# Substitutions in an antibody Fv against a WXG100 family protein

The target was the WXG100 family type VII secretion target from *Pseudogracilibacillus auburnensis*.

Target sequence: MDVIIDSKKLAEAKQIASNIETSIKRTEMYCGTLVSTVASSSWKGKSRDAFLSYIEIIEGYHKDLTSAVQLQTQALNNLERYINEFSKDNRVSRIRNL

Starting Fv, numbered sequentially along each chain: VH: QVQLVQSGAEVKKPGSSVKVSCKASGGTSRNPLVSWVRQAPGQGLEWMGWIIILIGNTNYAQKFQGRVIITADESSNTAYMELNSLKSEDTAVYYCAKSSLGKSLRRLYDNVGILDIWGQGTMVTVSS VL: DIVLTQTPLSLPVSLGDQASISCRSSQSLLDDDGNTYLHWYLQKPGQSPKLLIYKVSNRLSGVPDRFSGSGSGTDFTLKISRVEAEDLGVYFCSQNLENPRSTFGAGTKLELK

Modelled complex:
């Protein structure tokens, strides 16, 4: 059984991964803005402290998501490189219908 | 690493206005707060105010209240400082600056006003 | 506003000397969070200010260990254990207790005798 790699599906996956990375960066900017706003405000007390604790938890999840998306992007780029290298070999013409 | 690049030197007449730009580039910076500081020739440093680029919140030093307008363009990550009704005493180098000491949100909260990244400065000369 | 008073305003030295610069605040710079918001900058001629030490004693990455900061409350000191030519310039203390609002000392010029 031949392995079939759909180059259109790969391109779509890379686009979706790129869109997710853009969204992750935007979220980082919004969280930084929110924290900077609180740091420059007169907000004090237990509710402020609870907000900061909540934001730290969110940051932990965001770091995990960022790492996962980076691994996904790396895997997609590695797959594309392998396909391109495979396509340059004369033997690839016999298995290109994968 | 974040870099701040400011607009070029300007020569202005008394009574006019000046608008200095400060563009952040390079690196990933979570801190959208940009501060403005000036230094007259041979003098010390004088904090003017700050802006949070994304939302446009500002705070001004009392000395400049009513004459300074700090604005931002989020899409270009650029802050602007406009100083109106210029006098010869406003001749100075104008700096933008920010903190890069916020690798976590907790550290950003703690260090947002500690200025370790400075623009190159913009000389504004006010003369008749 | 919180006033920072630096002494001396001019500090002539020979290379290799120990140098000591004082900064006094009109009020305590200790915040409720346990941090003390006093910082030290060096400005060399024709350059932007450069942060050396933040929150009293924390050296910024790349700052030589001959620089040290100390103090508490209202009284602070920057020490240079062995002055080098690259250390010459104007030193400013700064505070941002009402973060991010800042004030600066008048500066101390470290210069060759």
């Amino acid at each position: 059984m031949d392995v079939i790699i759909d180059s259109k599906k790969l391109a779509e996956a890379k686009q979706i991964a790129s869109n997710i990375e853009t969204s992750i960066k935007r979220t980082e900017m919004y969280c930084g803005t929110l924290v900077s706003t609180v740091a420059s405000s007169s907000w004090k007390g237990k509710s402020r402290d609870a907000f900061l604790s909540y934001i730290e938890i969110i940051e932990g999840y965001h770091k995990d998501l960022t790492s996962a998306v980076q691994l996904q992007t790396q895997a997609l780029n590695n797959l594309e490189r392998y396909i391109n290298e495979f396509s340059k070999d004369n033997r690839v013409s016999r298995i290109r219908n994968l | 690493q974040v870099q701040l690049v400011q607009s070029g030197a300007e020569v202005k007449k008394p009574g006019s206005s000046v608008k200095v730009s400060c563009k952040a580039s390079g690196g990933t910076s979570r801190n959208p707060l940009v501060s403005w500081v000036r230094q007259a020739p041979g003098q010390g440093l004088e904090w003017m105010g700050w802006i949070i680029i994304l939302i446009g919140n500002t705070n001004y030093a009392q000395k400049f209240q009513g004459r300074v307008i700090i604005t931002a363009d989020e899409s270009s990550n650029t802050a602007y400082m406009e100083l109106n009704s210029l006098k010869s005493e406003d001749t100075a180098v104008y700096y933008c600056a920010k903190s890069s000491l916020g690798k976590s949100l907790r550290r950003l909260y703690d260090n947002v006003g500690i200025l370790d990244i400075w623009g190159q400065g913009t000389m504004v000369t006010v003369s008749s | 506003d919180i006033v920072l008073t630096q002494t001396p305003l001019s500090l002539p030295v020979s290379l290799g000397d120990q140098a000591s610069i004082s900064c006094r605040s009109s009020q305590s710079l200790l915040d409720d969070d346990g941090n003390t918001y006093l910082h030290w900058y060096l400005q060399k001629p024709g350059q932007s200010p450069k942060l050396l030490i933040y929150k009293v004693s924390n050296r910024l990455s790349g700052v030589p260990d001959r620089f040290s900061g100390s103090g508490s409350g209202t009284d602070f000191t920057l020490k240079i254990s062995r002055v080098e030519a690259e250390d010459l310039g104007v030193y400013f203390c700064s505070q941002n207790l009402e973060n991010p609002r800042s004030t600066f000392g008048a500066g101390t010029k470290l210069e060759l005798k």

All structures and outcomes described here were computational predictions about the interface, not measurements.

## Step 1: heavy P32W and Y109I

Heavy P32, in CDR-H1, lay against target G32, T33 and S36. Heavy Y109, in CDR-H3, covered target V35, V38, A39, R48 and L52 and hydrogen-bonded to R48. Judged against the starting design, the variant's predicted hold was looser.

The variant could not be placed reliably, so its contacts offered no explanation. Tryptophan may have crowded the target helix, or isoleucine may have covered too little of the tyrosine's patch.

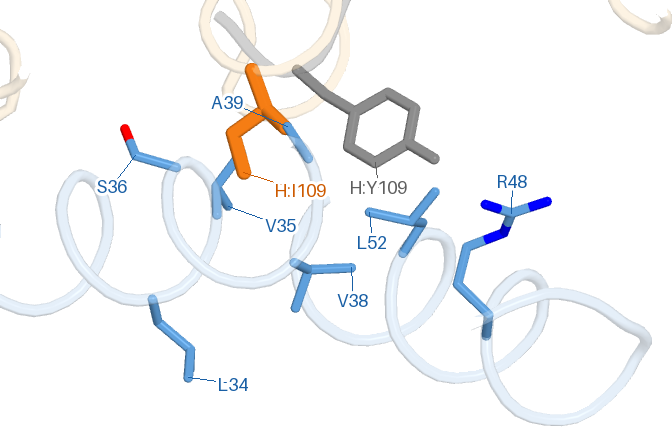
Heavy Y109I is overlaid on the earlier pose, with the old side chain gray, the new one orange, and target L34, V35, S36, V38, A39, R48 and L52 blue. Only one of the repeated predictions is pictured each time, with dashes for its possible hydrogen bonds; the description keeps to bonds found in a majority of the models.

## Step 2: heavy R30F and Y109P, light N99S

Heavy R30, in CDR-H1, formed a salt bridge with target E59, and heavy Y109 occupied its largely nonpolar patch. Light N99, in CDR-L3, grazed target A39 and S40. The substitutions greatly reduced predicted binding relative to the start.

Again no dependable pose emerged. Proline has no aromatic ring and constrains the backbone, which may have disturbed CDR-H3.

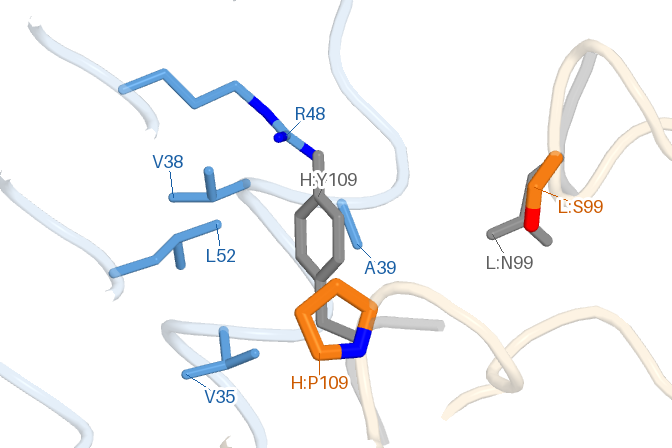
Heavy Y109P and light N99S are shown with target V35, V38, A39, R48 and L52.

## Step 3: heavy L105W, light D32E

Heavy L105, in CDR-H3, touched target C31, V35, I55 and E59, with a backbone hydrogen bond to E59. Light D32, in CDR-L1, had no consistent partner. With both substitutions, engagement was predicted to be enhanced, and this became the best design so far.

Tryptophan kept the leucine's contacts and added target E28, I58 and H62, while light E32 only brushed target K44 and R48. The broad indole probably spanned the helical surface more fully, although its effect was not isolated.

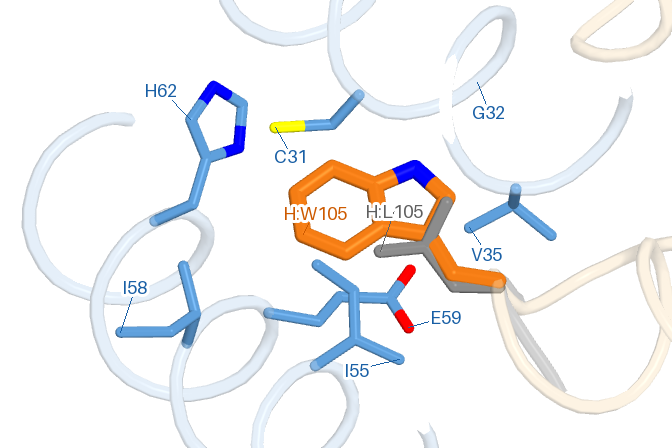
Heavy L105W is shown with target C31, G32, V35, I55, I58, E59 and H62.

## Step 4: heavy P32N and S104T

Heavy P32 rested on target G32, T33 and S36, and heavy S104, in CDR-H3, skimmed target E59. The pair left the modelled complex about as stable as before and was not kept.

Asparagine hydrogen-bonded to target T33, threonine stayed peripheral, and heavy V112 lost target A39. The new bond may have offset the lost packing.

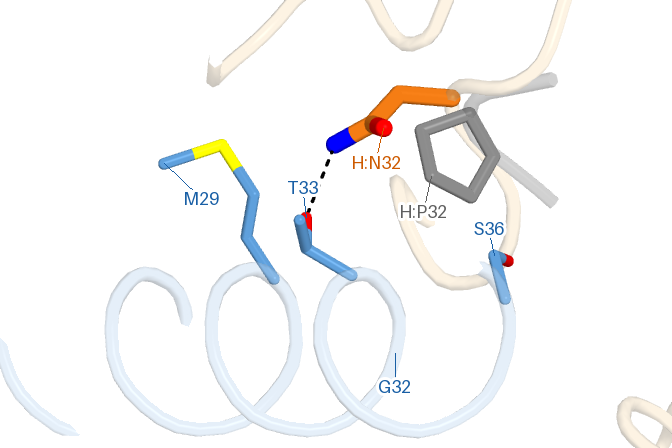
Heavy P32N is shown with target M29, G32, T33 and S36.

## Step 5: heavy N57K and S104T, light P100L

Heavy N57, in CDR-H2, and heavy S104 made glancing contact with target T37 and E59, respectively. Light P100, in CDR-L3, sat on target S40. Against the best design so far, the predicted hold was firmer, and all three substitutions were carried forward.

Lysine hydrogen-bonded to target S40, leucine covered target A39 and S40, and threonine remained marginal. Light N99 gained hydrogen bonds to target S42 and the S40 backbone, and light E32 settled against target K44. A closer fit where the target helix ends may have outweighed the heavy-chain contacts lost at target V35, S36 and A39.

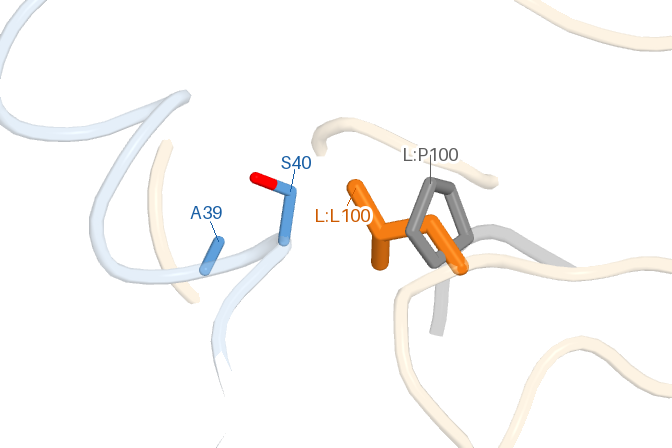
Light P100L is shown with target A39 and S40.

## Step 6: heavy W105V, light L100I

Heavy W105 spanned target E28, C31, I55, I58, E59 and H62, while light L100 covered target A39 and S40. The variant reduced predicted binding and was set aside.

Isoleucine kept the leucine's partners. Valine met target V35, I55, E56 and E59 but lacked the indole's reach and the backbone hydrogen bond, and heavy R106 lost its salt bridge to target E56. The smaller heavy-chain residue was therefore the likelier cause.

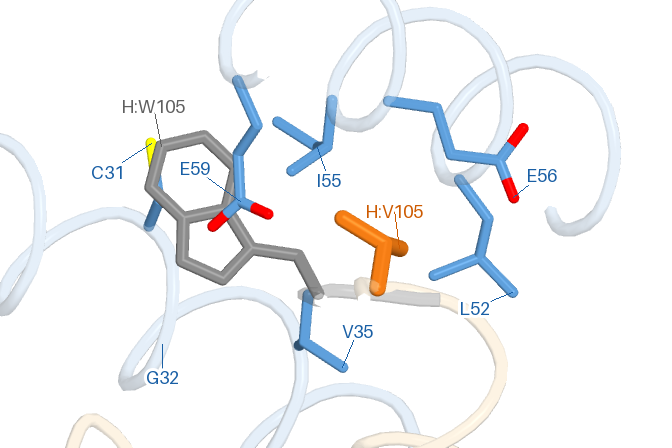
Heavy W105V is shown with target C31, G32, V35, L52, I55, E56 and E59.

## Step 7: heavy L54F and Y109R, light E32L

Heavy L54, in CDR-H2, touched target M29, Y30 and T33, and heavy Y109 filled the patch around target V38. Light E32 met target K44 and hydrogen-bonded to the target G45 backbone. With these substitutions, engagement was expected to be severely impaired.

Phenylalanine retained only target M29, and leucine only target K44. Arginine kept target L52 and paired with target E56 but left the rest of the patch. The salt bridge apparently could not repay losses at all three sites.

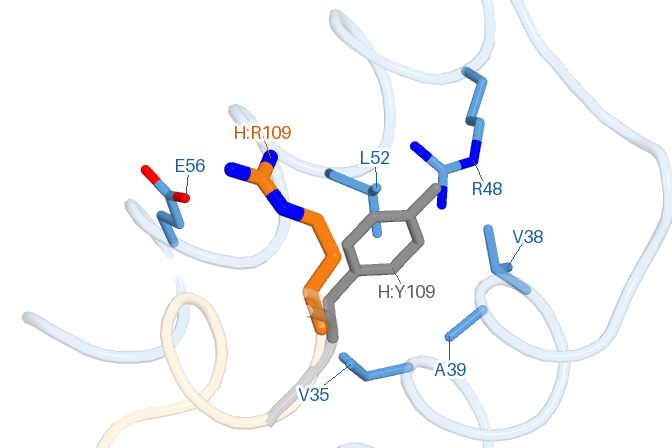
Heavy Y109R is shown with target V35, V38, A39, R48, L52 and E56.

## Step 8: heavy P32R, light D31Y

Heavy P32 lay on target G32, T33 and S36, and light D31, in CDR-L1, formed a salt bridge with target K44. The substitutions left computed stability essentially unchanged and were not adopted.

Arginine reached target M29 instead, and tyrosine leaned on target K44. New salt bridges, from light E32 to target R48 and from light E98 to target K44, may have compensated for the one removed.

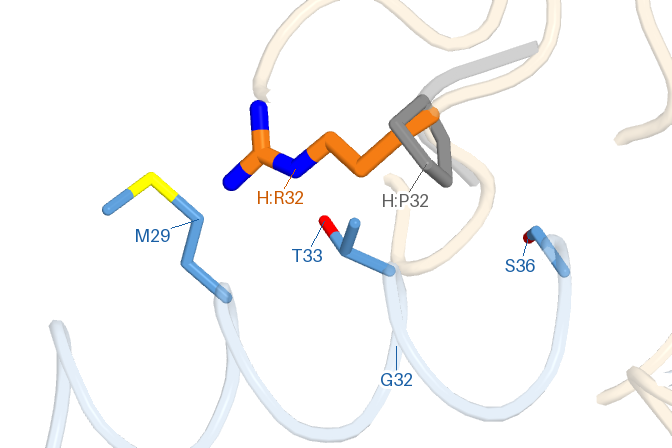
Heavy P32R is shown with target M29, G32, T33 and S36.

## Step 9: light N99T and L100Y

Light N99 hydrogen-bonded to target S42 and the S40 backbone, while light L100 touched target A39 and S40. Compared with the best design so far, the modelled hold was looser.

Tyrosine kept the leucine's partners. Threonine touched target S40 and S41 without the asparagine's bonds, and heavy K57 lost its bond to target S40. These polar losses probably outweighed the extra packing by heavy W105 and V112.

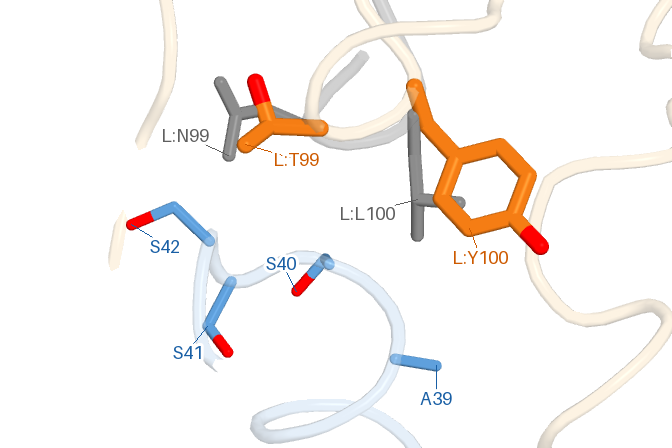
Light N99T and L100Y are shown with target A39, S40, S41 and S42.

## Step 10: heavy R106M and Y109T

In CDR-H3, heavy R106 formed a salt bridge with target E56, while heavy Y109 covered its patch and bonded to target R48. Replacing both sharply reduced predicted binding.

Methionine found no stable partner. Threonine made a backbone hydrogen bond to target E56 but kept only target L52 from the patch. Losing a charge pair and a broad ring together plausibly explained the size of the drop.

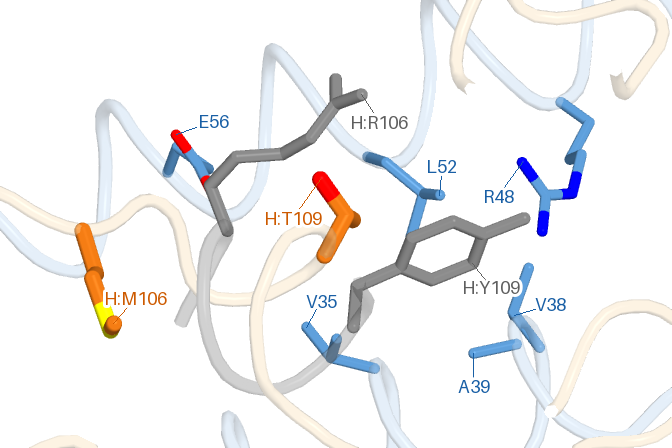
Heavy Y109T and R106M are shown with target V35, V38, A39, R48, L52 and E56.

## Step 11: heavy I52T, light N99I

Heavy I52, in CDR-H2, pressed against target S36 and T37, and light N99 bonded to target S40 and S42. With this pair, engagement was predicted to be impaired.

Threonine only skimmed the helix. Isoleucine touched target S40, but its side chain could not hydrogen-bond, and heavy K57 lost its bond too. Each site seemed to prefer its earlier polarity.

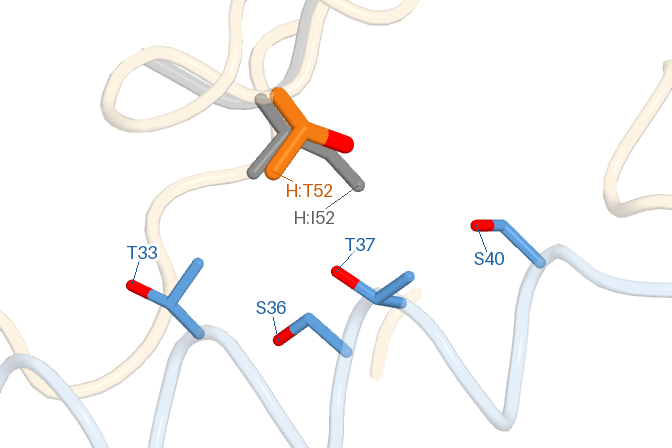
Heavy I52T is shown with target T33, S36, T37 and S40.

## Step 12: heavy R30L and Y109H

Heavy R30 formed salt bridges with target E28 and E59. Heavy Y109 still covered target V35, V38, A39, R48 and L52 and bonded to R48. The substitutions stabilized the modelled complex, giving a new best design so far.

Histidine covered the same patch without the hydrogen bond, and leucine made no lasting contact. Heavy N31, heavy V112 and light D31 gained packing, while heavy P32, I52 and I55 lost some. A flat ring seemed sufficient for the patch, but the contacts did not explain the improvement.

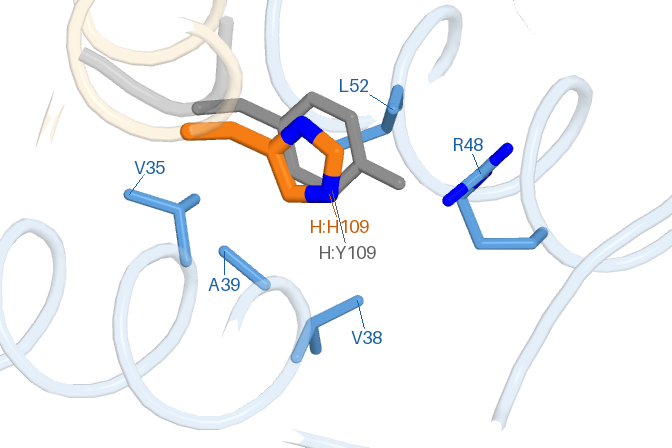
Heavy Y109H is shown with target V35, V38, A39, R48 and L52.

## Step 13: heavy T104S, W105F and H109Y

Heavy T104 grazed target E59 and K63, heavy W105 stretched from target E28 to H62, and heavy H109 occupied the patch around target V38. Judged against the best design so far, the predicted hold was looser.

Serine stayed marginal, and tyrosine restored the bond to target R48. Phenylalanine kept the backbone bond to target E59 but fell short of I58 and H62, suggesting that ring size mattered at heavy position 105.

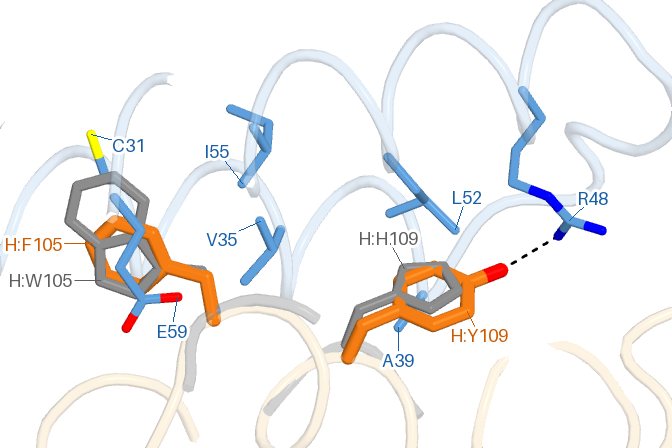
Heavy W105F and H109Y are shown with target C31, V35, A39, R48, L52, I55 and E59.

## Step 14: heavy W105K, light N99L

Heavy W105 lay across the surface around target I55 and I58. Light N99 hydrogen-bonded to target S42 and the backbones of S40 and S41. The variant greatly reduced computed binding.

Lysine held no consistent contact, leucine touched target S40 and S41 without bonding, and heavy R106 lost its salt bridge. A flexible, charged side chain was probably a poor replacement for the indole, and the lost light-chain bonds likely added to the cost.

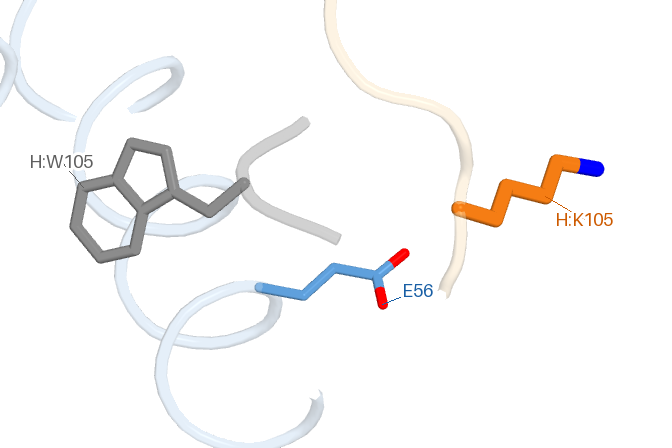
Heavy W105K is shown with target E56, with the earlier binder overlaid on the new pose.

## Step 15: heavy H109L, light E32G

Heavy H109 touched target V35, V38, A39, R48 and L52, and light E32 bonded to the target G45 backbone. With both replaced, engagement was expected to be impaired.

Leucine kept the nonpolar partners but missed target R48, glycine made no steady contact, and light D31 no longer lay against target K44. The missing ring, the lost CDR-L1 contacts or both could have been responsible.

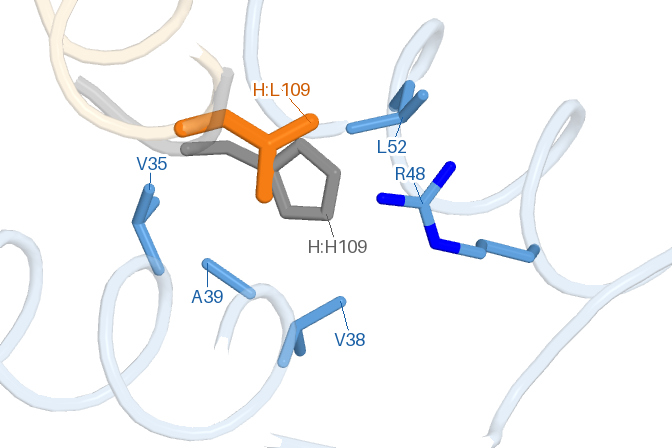
Heavy H109L is shown with target V35, V38, A39, R48 and L52.

## The resulting design and the target's preferences

The best design overall came from step 12. It carried heavy R30L, N57K, S104T, L105W and Y109H with light D32E and P100L. Its interface was modelled with confidence, and its predicted binding was far better than that of the start.

Final sequence: VH: QVQLVQSGAEVKKPGSSVKVSCKASGGTSLNPLVSWVRQAPGQGLEWMGWIIILIGKTNYAQKFQGRVIITADESSNTAYMELNSLKSEDTAVYYCAKSSLGKTWRRLHDNVGILDIWGQGTMVTVSS VL: DIVLTQTPLSLPVSLGDQASISCRSSQSLLDEDGNTYLHWYLQKPGQSPKLLIYKVSNRLSGVPDRFSGSGSGTDFTLKISRVEAEDLGVYFCSQNLENLRSTFGAGTKLELK

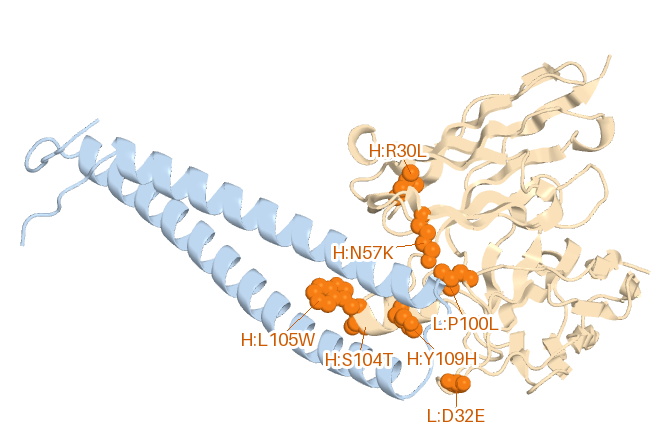
The whole final complex is shown with the target pale blue, the binder pale orange and the side chains that differ from the start as orange spheres.

Because substitutions always came in groups, the preference at each position remained an inference. The predictions favored an interface centered on CDR-H3. Tryptophan suited heavy 105, where it reached target I58 and H62, and arginine suited heavy 106, opposite target E56. Heavy 109 did best with a flat ring, histidine or tyrosine, over target V35, V38, A39, R48 and L52.

Around target A39 to G45, the predictions favored hydrogen bonds from light N99, light E32 and heavy K57, with leucine packing at light 100. Nonpolar heavy I52 and L54 covered the preceding helix. Heavy 30, 32 and 104 and light 31 appeared more tolerant of change.

The predictions disfavored variants with a smaller or charged residue at heavy 105, a nonaromatic residue at heavy 109, or any of the tested replacements for asparagine at light 99.